# Designing an antibody Fv against a Desulfurella DUF1874 domain-containing protein

Target sequence: MVFLQSLISKNFFDIEILLKFATIHIMVYVLNGPILTNFGLFRYRRITILQAKKILKSSTFISAVGHEATAMLLSDLLEAEIKYNRVAIVMQEGDIAVVFHLLTRLEEGQILSISELCSKDYTLGLLKKLE

Starting Fv, each chain numbered sequentially: VH: EVQLVQSGAEVKKPGASVKVSCKASGYNITDDDLYWVRQAPGQGLEWIGEIYFEVGQINFNEKFKSRATLTVDTSTSTAYLELSSLRSEDTAVYYCAREDDENYWGQGTLVTVSS VL: DIQMTQSPSSLSASVGDRVTITCKASQNIYRDLAWFQQKPGKAPKGLIYSARILQSGVPSRFSGSGSGTDFTLTISSLQPEDFATYYCQQGVYLPLTFGQGTKVEIK

Here is the predicted structure of the unmutated complex.
């Protein structure tokens, strides 16, 4: 509580919204590929590794990465414990997902190092369900 | 059309504070990260800090952490940078910027600190 | 803090020339490098993100390459409107850091 007040100007602050961003319970997912399992209004944009790490460090998240080599790669890349987990995801309003998409197909059992990833095409995105 | 419009130039004395505004139009200011950069005359770009709205986090360059405050007023779609205990080396153009597939910057706000 | 070192600090070139600017990071930043163009008295303008992806509306004569620590911005045929200072920026580690800039002057 005191920390937030020290960072905020009383003349221009909406402390209720900032606290909501810090305390709102939303589901956070990690996905391998931008696959939507339900209809709705979504926003999907590119993010950096730093932005992805911030999301995963500040939230409890559910991995839906169904390929073990990808889960290991993402754990190293994003400095988070991203487990192999084959689950179907149905996002609700307000849910977000960190979406990784490696455009180069990995061979079965292949494990990429971080240095090998630098030579591969991939995308990292943020998917938000708006409705 | 997405725009970031900043407040006008300011002249301040050492030890004072300045508050620069950055009004977003064409989008909700909380939809994307907003960060602040400054540029001293004839110098390069220096990152000050950011508001990361996805998780409600404010991060600062340690150089500014004790003197800088970032706030947002969502009802007016306006962000603010306040820098206190101003020194002559704080003379710079201050920019707000948003990060997404289309990188947008405010027009800049010149802050001059002189005795 | 991650140091971003650009080379050269300045250059002069003629319209139509191929211009190459390099940026070196002090440690691995993967592909999370952006390039910006700044003209005198104006705000910076994003050119390239993720090392090689052009921002919307950026002419195809601009291209980026590299990964890890070594990155390059290329202007394939320099135009009069390309007189500017160019900055690289890493997006992996806080504080976010910029290169010192490369001034491109038209001969």
């Amino acid at each position: 509580m005191v920390f937030l007040q020290s960072l905020i100007s009383k003349n221009f602050f909406d402390i209720e919204i900032l606290l909501k961003f810090a305390t709102i319970h939303i589901m956070v997912y990690v996905l391998n590929g931008p696959i939507l399992t339900n209809f709705g209004l979504f926003r999907y944009r590119r993010i950096t590794i730093l932005q992805a790490k911030k999301i995963l460090k500040s939230s409890t998240f559910i991995s839906a990465v169904g390929h073990e080599a990808t889960a290991m790669l993402l754990s190293d890349l994003l400095e988070a414990e991203i487990k192999y987990n084959r689950v179907a995801i149905v996002m609700q309003e307000g849910d977000i997902a960190v979406v990784f998409h490696l455009l180069t197909r990995l061979e079965e059992g292949q494990i990429l190092s971080i240095s090998e990833l630098c030579s591969k095409d991939y995308t990292l995105g943020l998917l938000k369900k708006l409705e | 059309e997405v725009q970031l419009v900043q407040s006008g130039a300011e002249v301040k004395k050492p030890g004072a504070s300045v508050k620069v505004s950055c009004k977003a139009s064409g989008y909700n200011i909380t939809d994307d990260d907003l960060y602040w950069v400054r540029q001293a005359p004839g110098q390069g770009l220096e990152w000050i800090g950011e508001i990361y709205f996805e998780v409600g986090q404010i991060n600062f360059n340690e150089k500014f952490k004790s003197r800088a405050t970032l706030t947002v007023d969502t009802s007016t779609s306006t962000a603010y940078l306040e820098l206190s205990s101003l020194r002559s080396e704080d003379t710079a153009v201050y920019y707000c910027a948003r990060e997404d597939d289309e990188n947008y910057w405010g027009q800049g706000t010149l802050v001059t600190v002189s005795s | 803090d991650i140091q971003m070192t650009q080379s050269p600090s300045s250059l002069s070139a003629s319209v139509g020339d191929r211009v190459t600017i390099t940026c070196k990071a002090s440690q691995n930043i993967y592909r999370d490098l952006a390039w910006f163009q700044q003209k005198p008295g104006k705000a910076p303008k994003g050119l390239i993100y993720s090392a090689r992806i052009l921002q919307s509306g950026v002419p195809s004569r601009f291209s980026g390459s590299g990964s890890g620590t070594d990155f390059t911005l290329t202007i394939s045929s320099l135009q009069p409107e390309d007189f500017a200072t160019y900055y690289c920026q890493q997006g992996v580690y806080l504080p976010l850091t910029f290169g010192q800039g490369t001034k491109v002057e038209i001969k």

All structures and binding outcomes here are computed predictions, not assay results.

## Candidate 1

Should I expect heavy G56S with light Y93F to leave binding intact, or change it? Change it, for the worse, the prediction says.

In the reference, initially the starting design, heavy Gly56 grazes target Leu18 and Phe21, and light Tyr93 grazes target Leu50 and Lys53. The candidate has no reliable pose, and such faint contacts do not explain the decline.

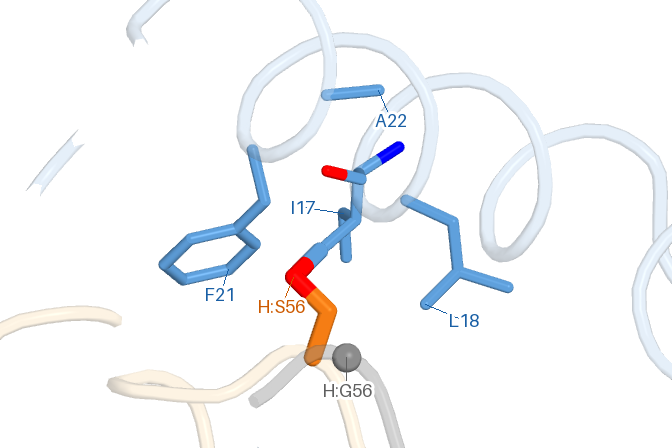
Heavy G56S beside target Leu18 and Phe21, with the old side chain gray, the new one orange and the target blue. The close-ups each come from a single predicted structure, whose polar contacts are dashed; only those that persist from model to model count as bonds in the text.

## Candidate 2

In what direction, if any, would light R31K move predicted binding? Neither way; it stays about level.

Light Arg31 hydrogen-bonds to the backbone of target Lys120, whereas lysine forms a salt bridge with target Asp121. One polar link seems to replace another. The reference stands.

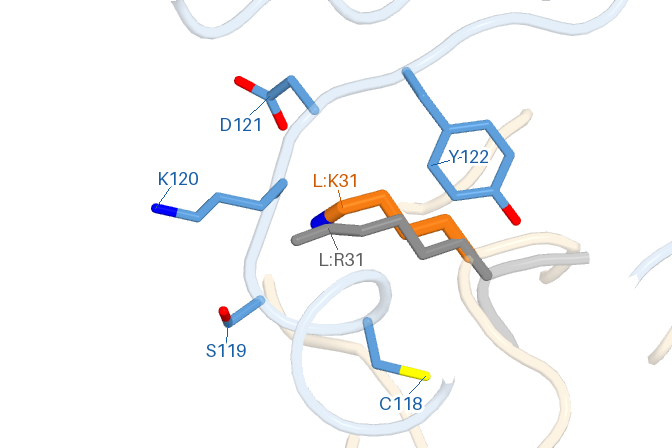
Light R31K beside target Lys120 and Asp121.

## Candidate 3

Does heavy V55Q with light Y30L leave predicted binding unchanged? No, it drops sharply.

Heavy Val55 rests against target Ile55 and Ser58, and light Tyr30 against target Ile49, Leu77, Ile114 and Cys118. The candidate cannot be placed with confidence. Polar glutamine may suit its partly greasy site poorly, but either change could be responsible.

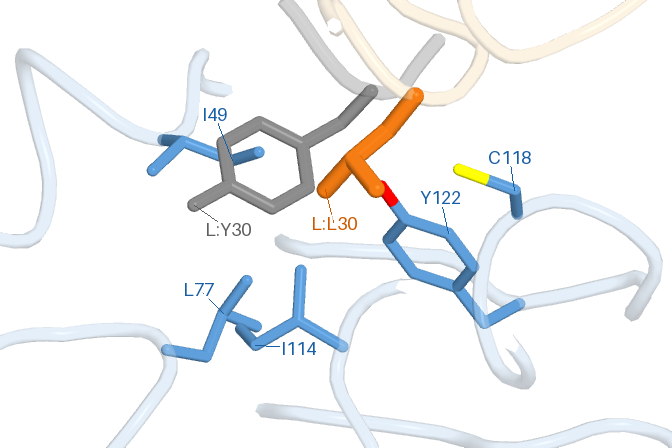
Light Y30L near target Ile49, Leu77, Ile114 and Cys118.

## Candidate 4

Does heavy D32E with heavy E54W retain, exceed or fall short of the reference's predicted binding? It falls short.

Heavy Asp32 and Glu54 both form salt bridges with target Arg45, and the glutamate also contacts target Leu126. No dependable pose emerges. Lengthening one acid and replacing the other with a bulky ring plausibly disrupts this charge pairing.

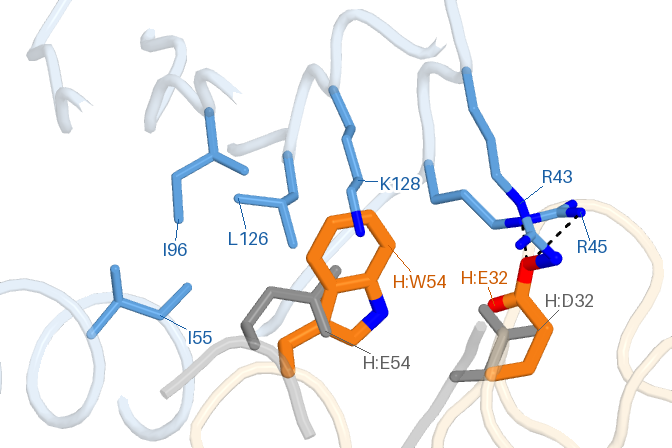
Heavy E54W and D32E near target Arg43, Arg45 and Leu126.

## Candidate 5

I'm tempted to drop the combination of heavy D33N, Y52F and D100S. Would that mean missing a better binder? Yes, keep it; it is predicted to bind better.

Heavy Asn33 only brushes target Arg45 and Gln51, giving up the aspartate's hydrogen bond to the latter. Heavy Phe52 keeps the tyrosine's contacts with target Gln51, Lys54 and Ile55. Heavy Ser100 makes a backbone hydrogen bond to target Arg46, where aspartate had no steady partner.

The pose shifts: light Gly91 gains a backbone hydrogen bond with target Leu50 and light Val92 meets target Ile49, though heavy Asp101 loses its salt bridge to target Arg46. No single change can be credited, and all three enter the new reference.

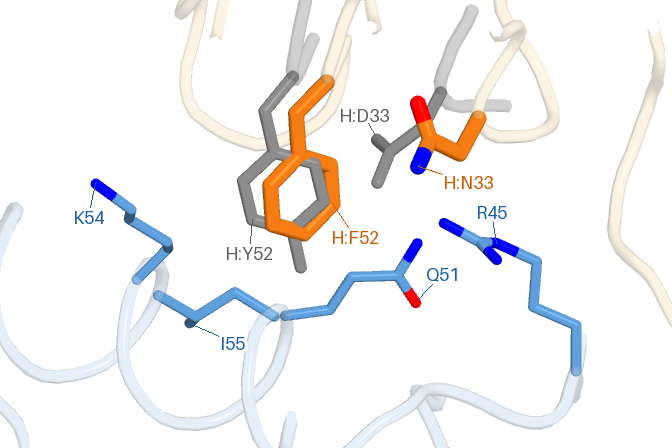
Heavy Y52F and D33N near target Arg45, Gln51, Lys54 and Ile55.

## Candidate 6

Does light Y30R weaken or strengthen the modelled association? It weakens it greatly.

Light Tyr30 lies against target Ile49 and Leu77; with arginine, the pose becomes uncertain. A long, charged side chain probably fits this hydrophobic patch badly. The reference stays.

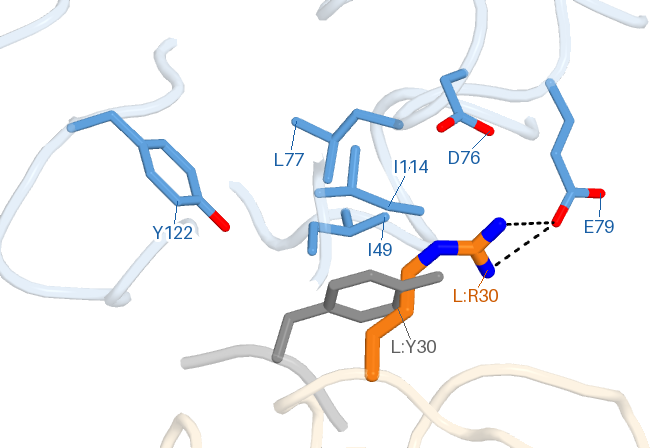
Light Y30R near target Ile49 and Leu77.

## Candidate 7

Should I expect light L94E to leave binding intact, or change it? Change it, for the better, according to the prediction.

Glutamate keeps the leucine's contact with target Leu50 and adds a salt bridge to target Lys54. Its carbon stem and polar tip appear to suit these unlike neighbours. The pose also shifts, bringing heavy Thr74 against target Ile17. This becomes the reference.

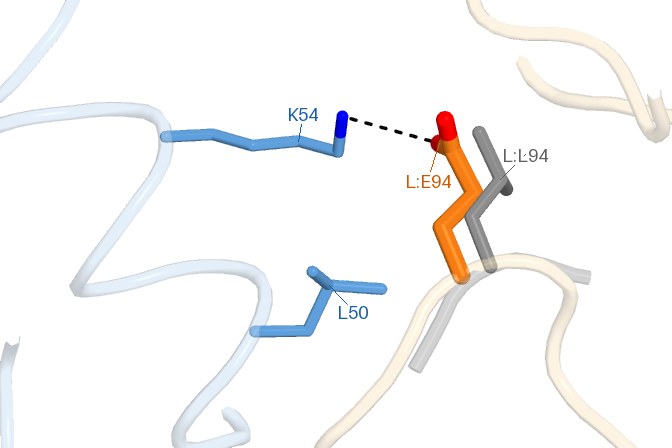
Light L94E beside target Leu50 and Lys54.

## Candidate 8

Which way, if any, would light R52K move predicted binding? It stays about where it is.

Both arginine and lysine form a salt bridge with target Asp121, suggesting that either positive side chain serves. The reference keeps arginine.

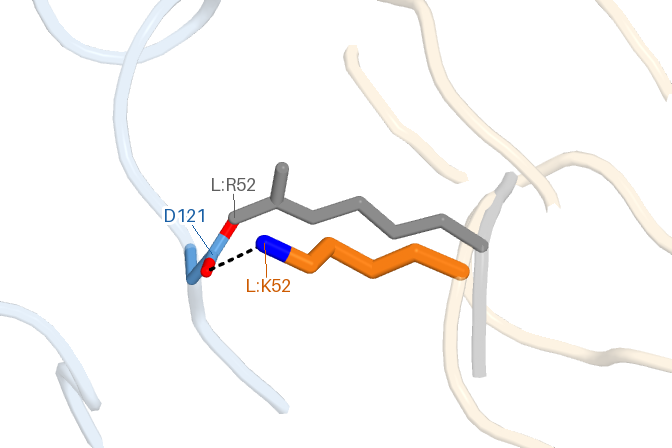
Light R52K beside target Asp121.

## Candidate 9

Does heavy G56V with light Y49G leave predicted binding unchanged? Yes, roughly.

Heavy Val56 settles against target Ile17 and Phe21, where glycine made only glancing contact. Light Gly49 gives up the tyrosine's contact with target Arg46. Meanwhile heavy Asp32 takes over from heavy Asp31 in pairing with target Arg43. Gains and losses may cancel, and neither change is kept.

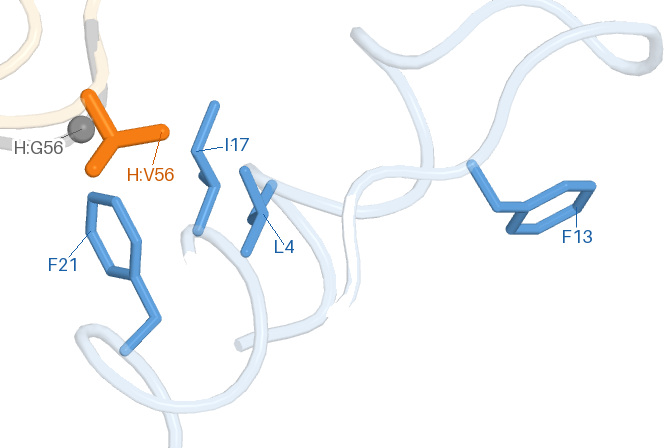
Heavy G56V near target Ile17 and Phe21.

## Candidate 10

Does heavy Q57D with light D32E and Y49M retain, exceed or fall short of the reference's predicted binding? It falls short.

Heavy Asp57 meets target Lys10, replacing the glutamine's faint contacts. Light Glu32 preserves the aspartate's contacts with target Thr48 and Ile49, but light Met49 scarcely reaches target Arg46, which tyrosine leaned on. The backbone hydrogen bonds of heavy Ser100 and light Gly91 disappear, which may explain the decline without identifying the change behind it.

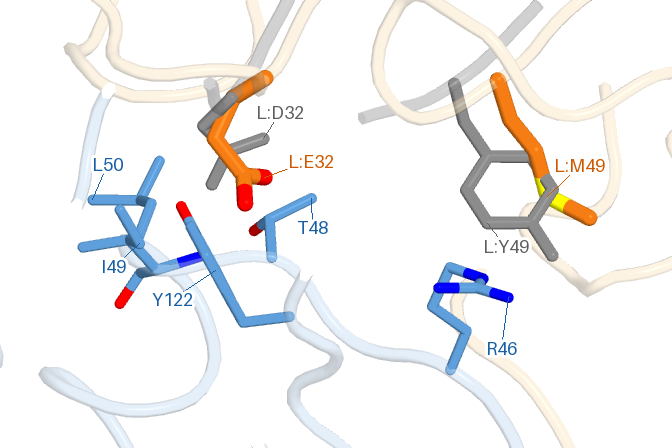
Light D32E and Y49M near target Arg46, Thr48 and Ile49.

## Candidate 11

I'm tempted to drop heavy D31Q with light E94Q. Would I miss a better binder? No, predicted binding is about the same.

Heavy Gln31 still touches target Arg43 but loses the salt bridge, which heavy Asp32 picks up. Light Gln94 stays against target Leu50 and hydrogen-bonds to target Lys54, while heavy Glu50 supplies a salt bridge to that lysine. Neighbouring acids seem to compensate. The reference holds.

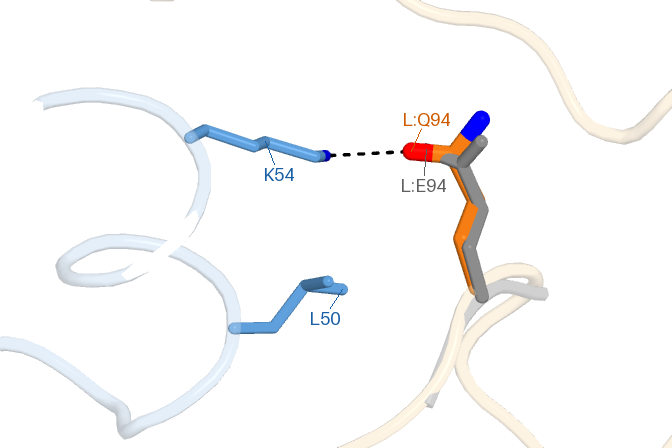
Light E94Q beside target Leu50 and Lys54.

## Candidate 12

Do heavy I51N and F52Y with light N28R weaken or strengthen the modelled association? They weaken it.

Heavy Asn51 loses the isoleucine's contact with target Phe13. Heavy Tyr52 keeps target Gln51 but lets go of target Lys54 and Ile55. Light Arg28 rests on target Cys118, which asparagine only skimmed. The pose shifts, and lost hydrophobic packing is a plausible cause, though the changes cannot be separated.

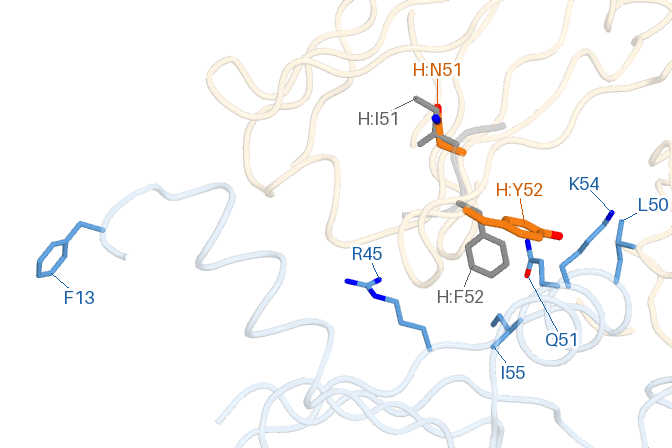
Heavy F52Y and I51N near target Phe13, Gln51, Lys54 and Ile55.

## Candidate 13

Should I expect heavy D31E with heavy I58Y to leave binding intact, or change it? Leave it essentially intact, by the prediction.

Heavy Glu31 stays against target Arg43, with a backbone hydrogen bond replacing the salt bridge. Heavy Tyr58 keeps the isoleucine's contact with target Asn11 but not Phe12. These small differences appear tolerable, and neither change is carried forward.

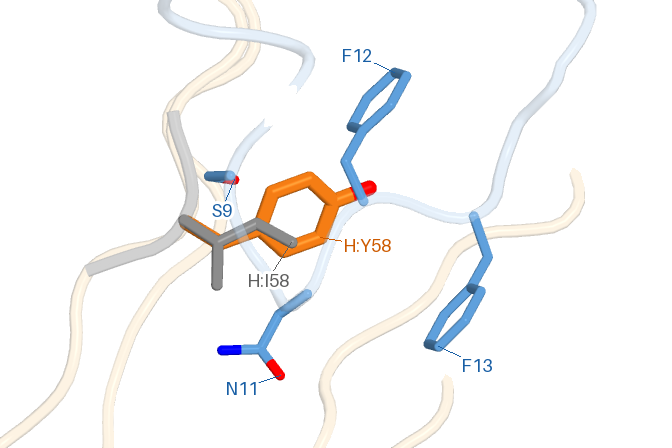
Heavy I58Y near target Asn11 and Phe12.

## Candidate 14

In what direction, if any, would heavy V55I with light Y30G move predicted binding? Upward.

Heavy Ile55 keeps the valine's contacts with target Ile55 and Ser58 and also reaches target Lys54. Light Gly30 abandons the tyrosine's hydrophobic patch, just grazing target Cys118. Light Arg31 gains a hydrogen bond to the backbone of target Tyr122, and heavy Glu50 pairs with target Lys54. Fuller packing, a more flexible loop or both could account for the gain. Both changes join the reference.

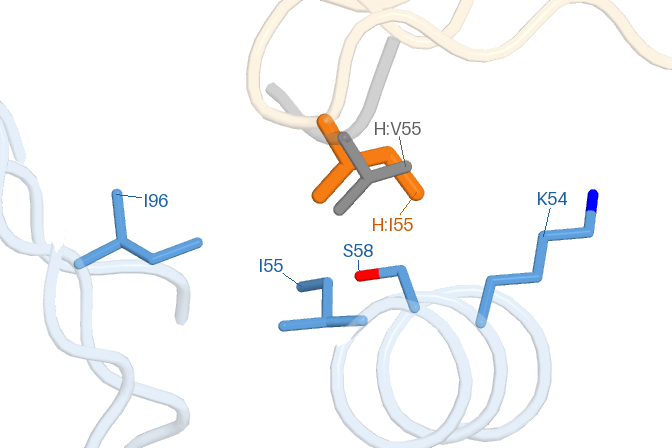
Heavy V55I beside target Lys54, Ile55 and Ser58.

## Candidate 15

Does heavy Q57N with heavy S100F leave predicted binding unchanged? No, it goes down.

Heavy Asn57 loses the glutamine's slight touch on target Lys54. Heavy Phe100 spreads over target Arg46, Ile47 and Thr48 but lacks the serine's backbone hydrogen bond. The added bulk may not repay that loss, though neither change is tested alone. The reference remains.

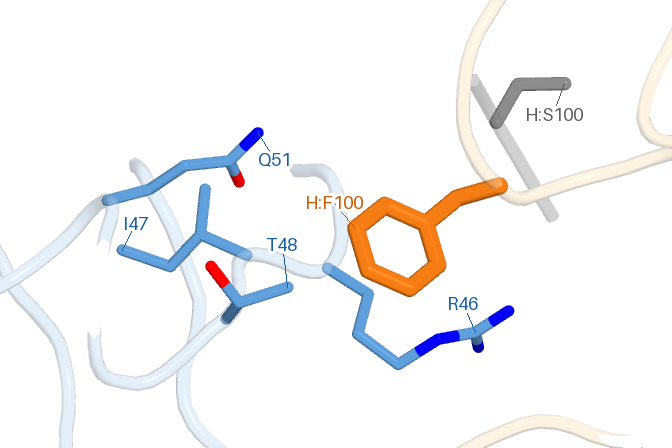
Heavy S100F near target Arg46, Ile47 and Thr48.

## The resulting design

Candidate 14 is the best overall, with a confidently modelled interface and far better predicted binding than the start. It carries heavy D33N, Y52F, V55I and D100S, and light Y30G and L94E.

Final sequence: VH: EVQLVQSGAEVKKPGASVKVSCKASGYNITDDNLYWVRQAPGQGLEWIGEIFFEIGQINFNEKFKSRATLTVDTSTSTAYLELSSLRSEDTAVYYCARESDENYWGQGTLVTVSS VL: DIQMTQSPSSLSASVGDRVTITCKASQNIGRDLAWFQQKPGKAPKGLIYSARILQSGVPSRFSGSGSGTDFTLTISSLQPEDFATYYCQQGVYEPLTFGQGTKVEIK

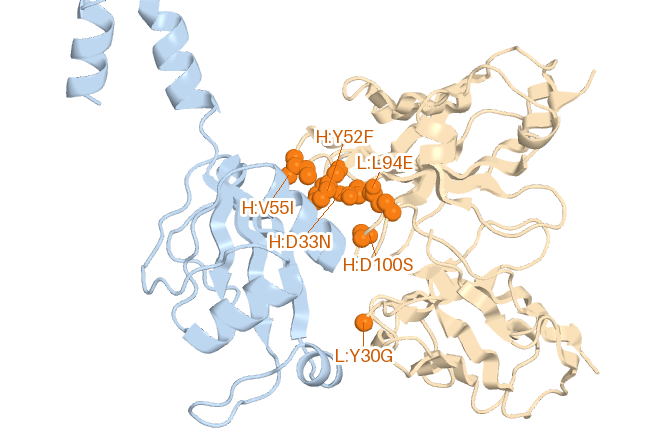
The final complex, target pale blue and binder pale orange, with side chains that differ from the start as orange spheres.

## What this target wants

The predictions favor acids facing the target's strand arginines: heavy Asp31, Asp32 and Glu54 around Arg43 and Arg45, and heavy Asp101 at Arg46. Heavy position 31 is forgiving. Small polar residues complete this region, with heavy Asn33 hydrogen-bonding to target Arg45 and heavy Ser100 to target Arg46.

Along the target's helix, they favor hydrophobic heavy Phe52 and Ile55 against Lys54 and Ile55. Heavy Glu50 and light Glu94 pair with target Lys54, though glutamine also appears acceptable at light 94. Light positions 31 and 52 take arginine or lysine facing the target loop at Lys120 and Asp121.

The clearest thing to avoid is arginine at light 30, although tyrosine there is dispensable alongside heavy Ile55. Tryptophan at heavy 54, polar residues at heavy 51 or 55, and phenylalanine at heavy 100 also warrant caution, but each lowers predicted binding in company with other changes, so its own share is unknown.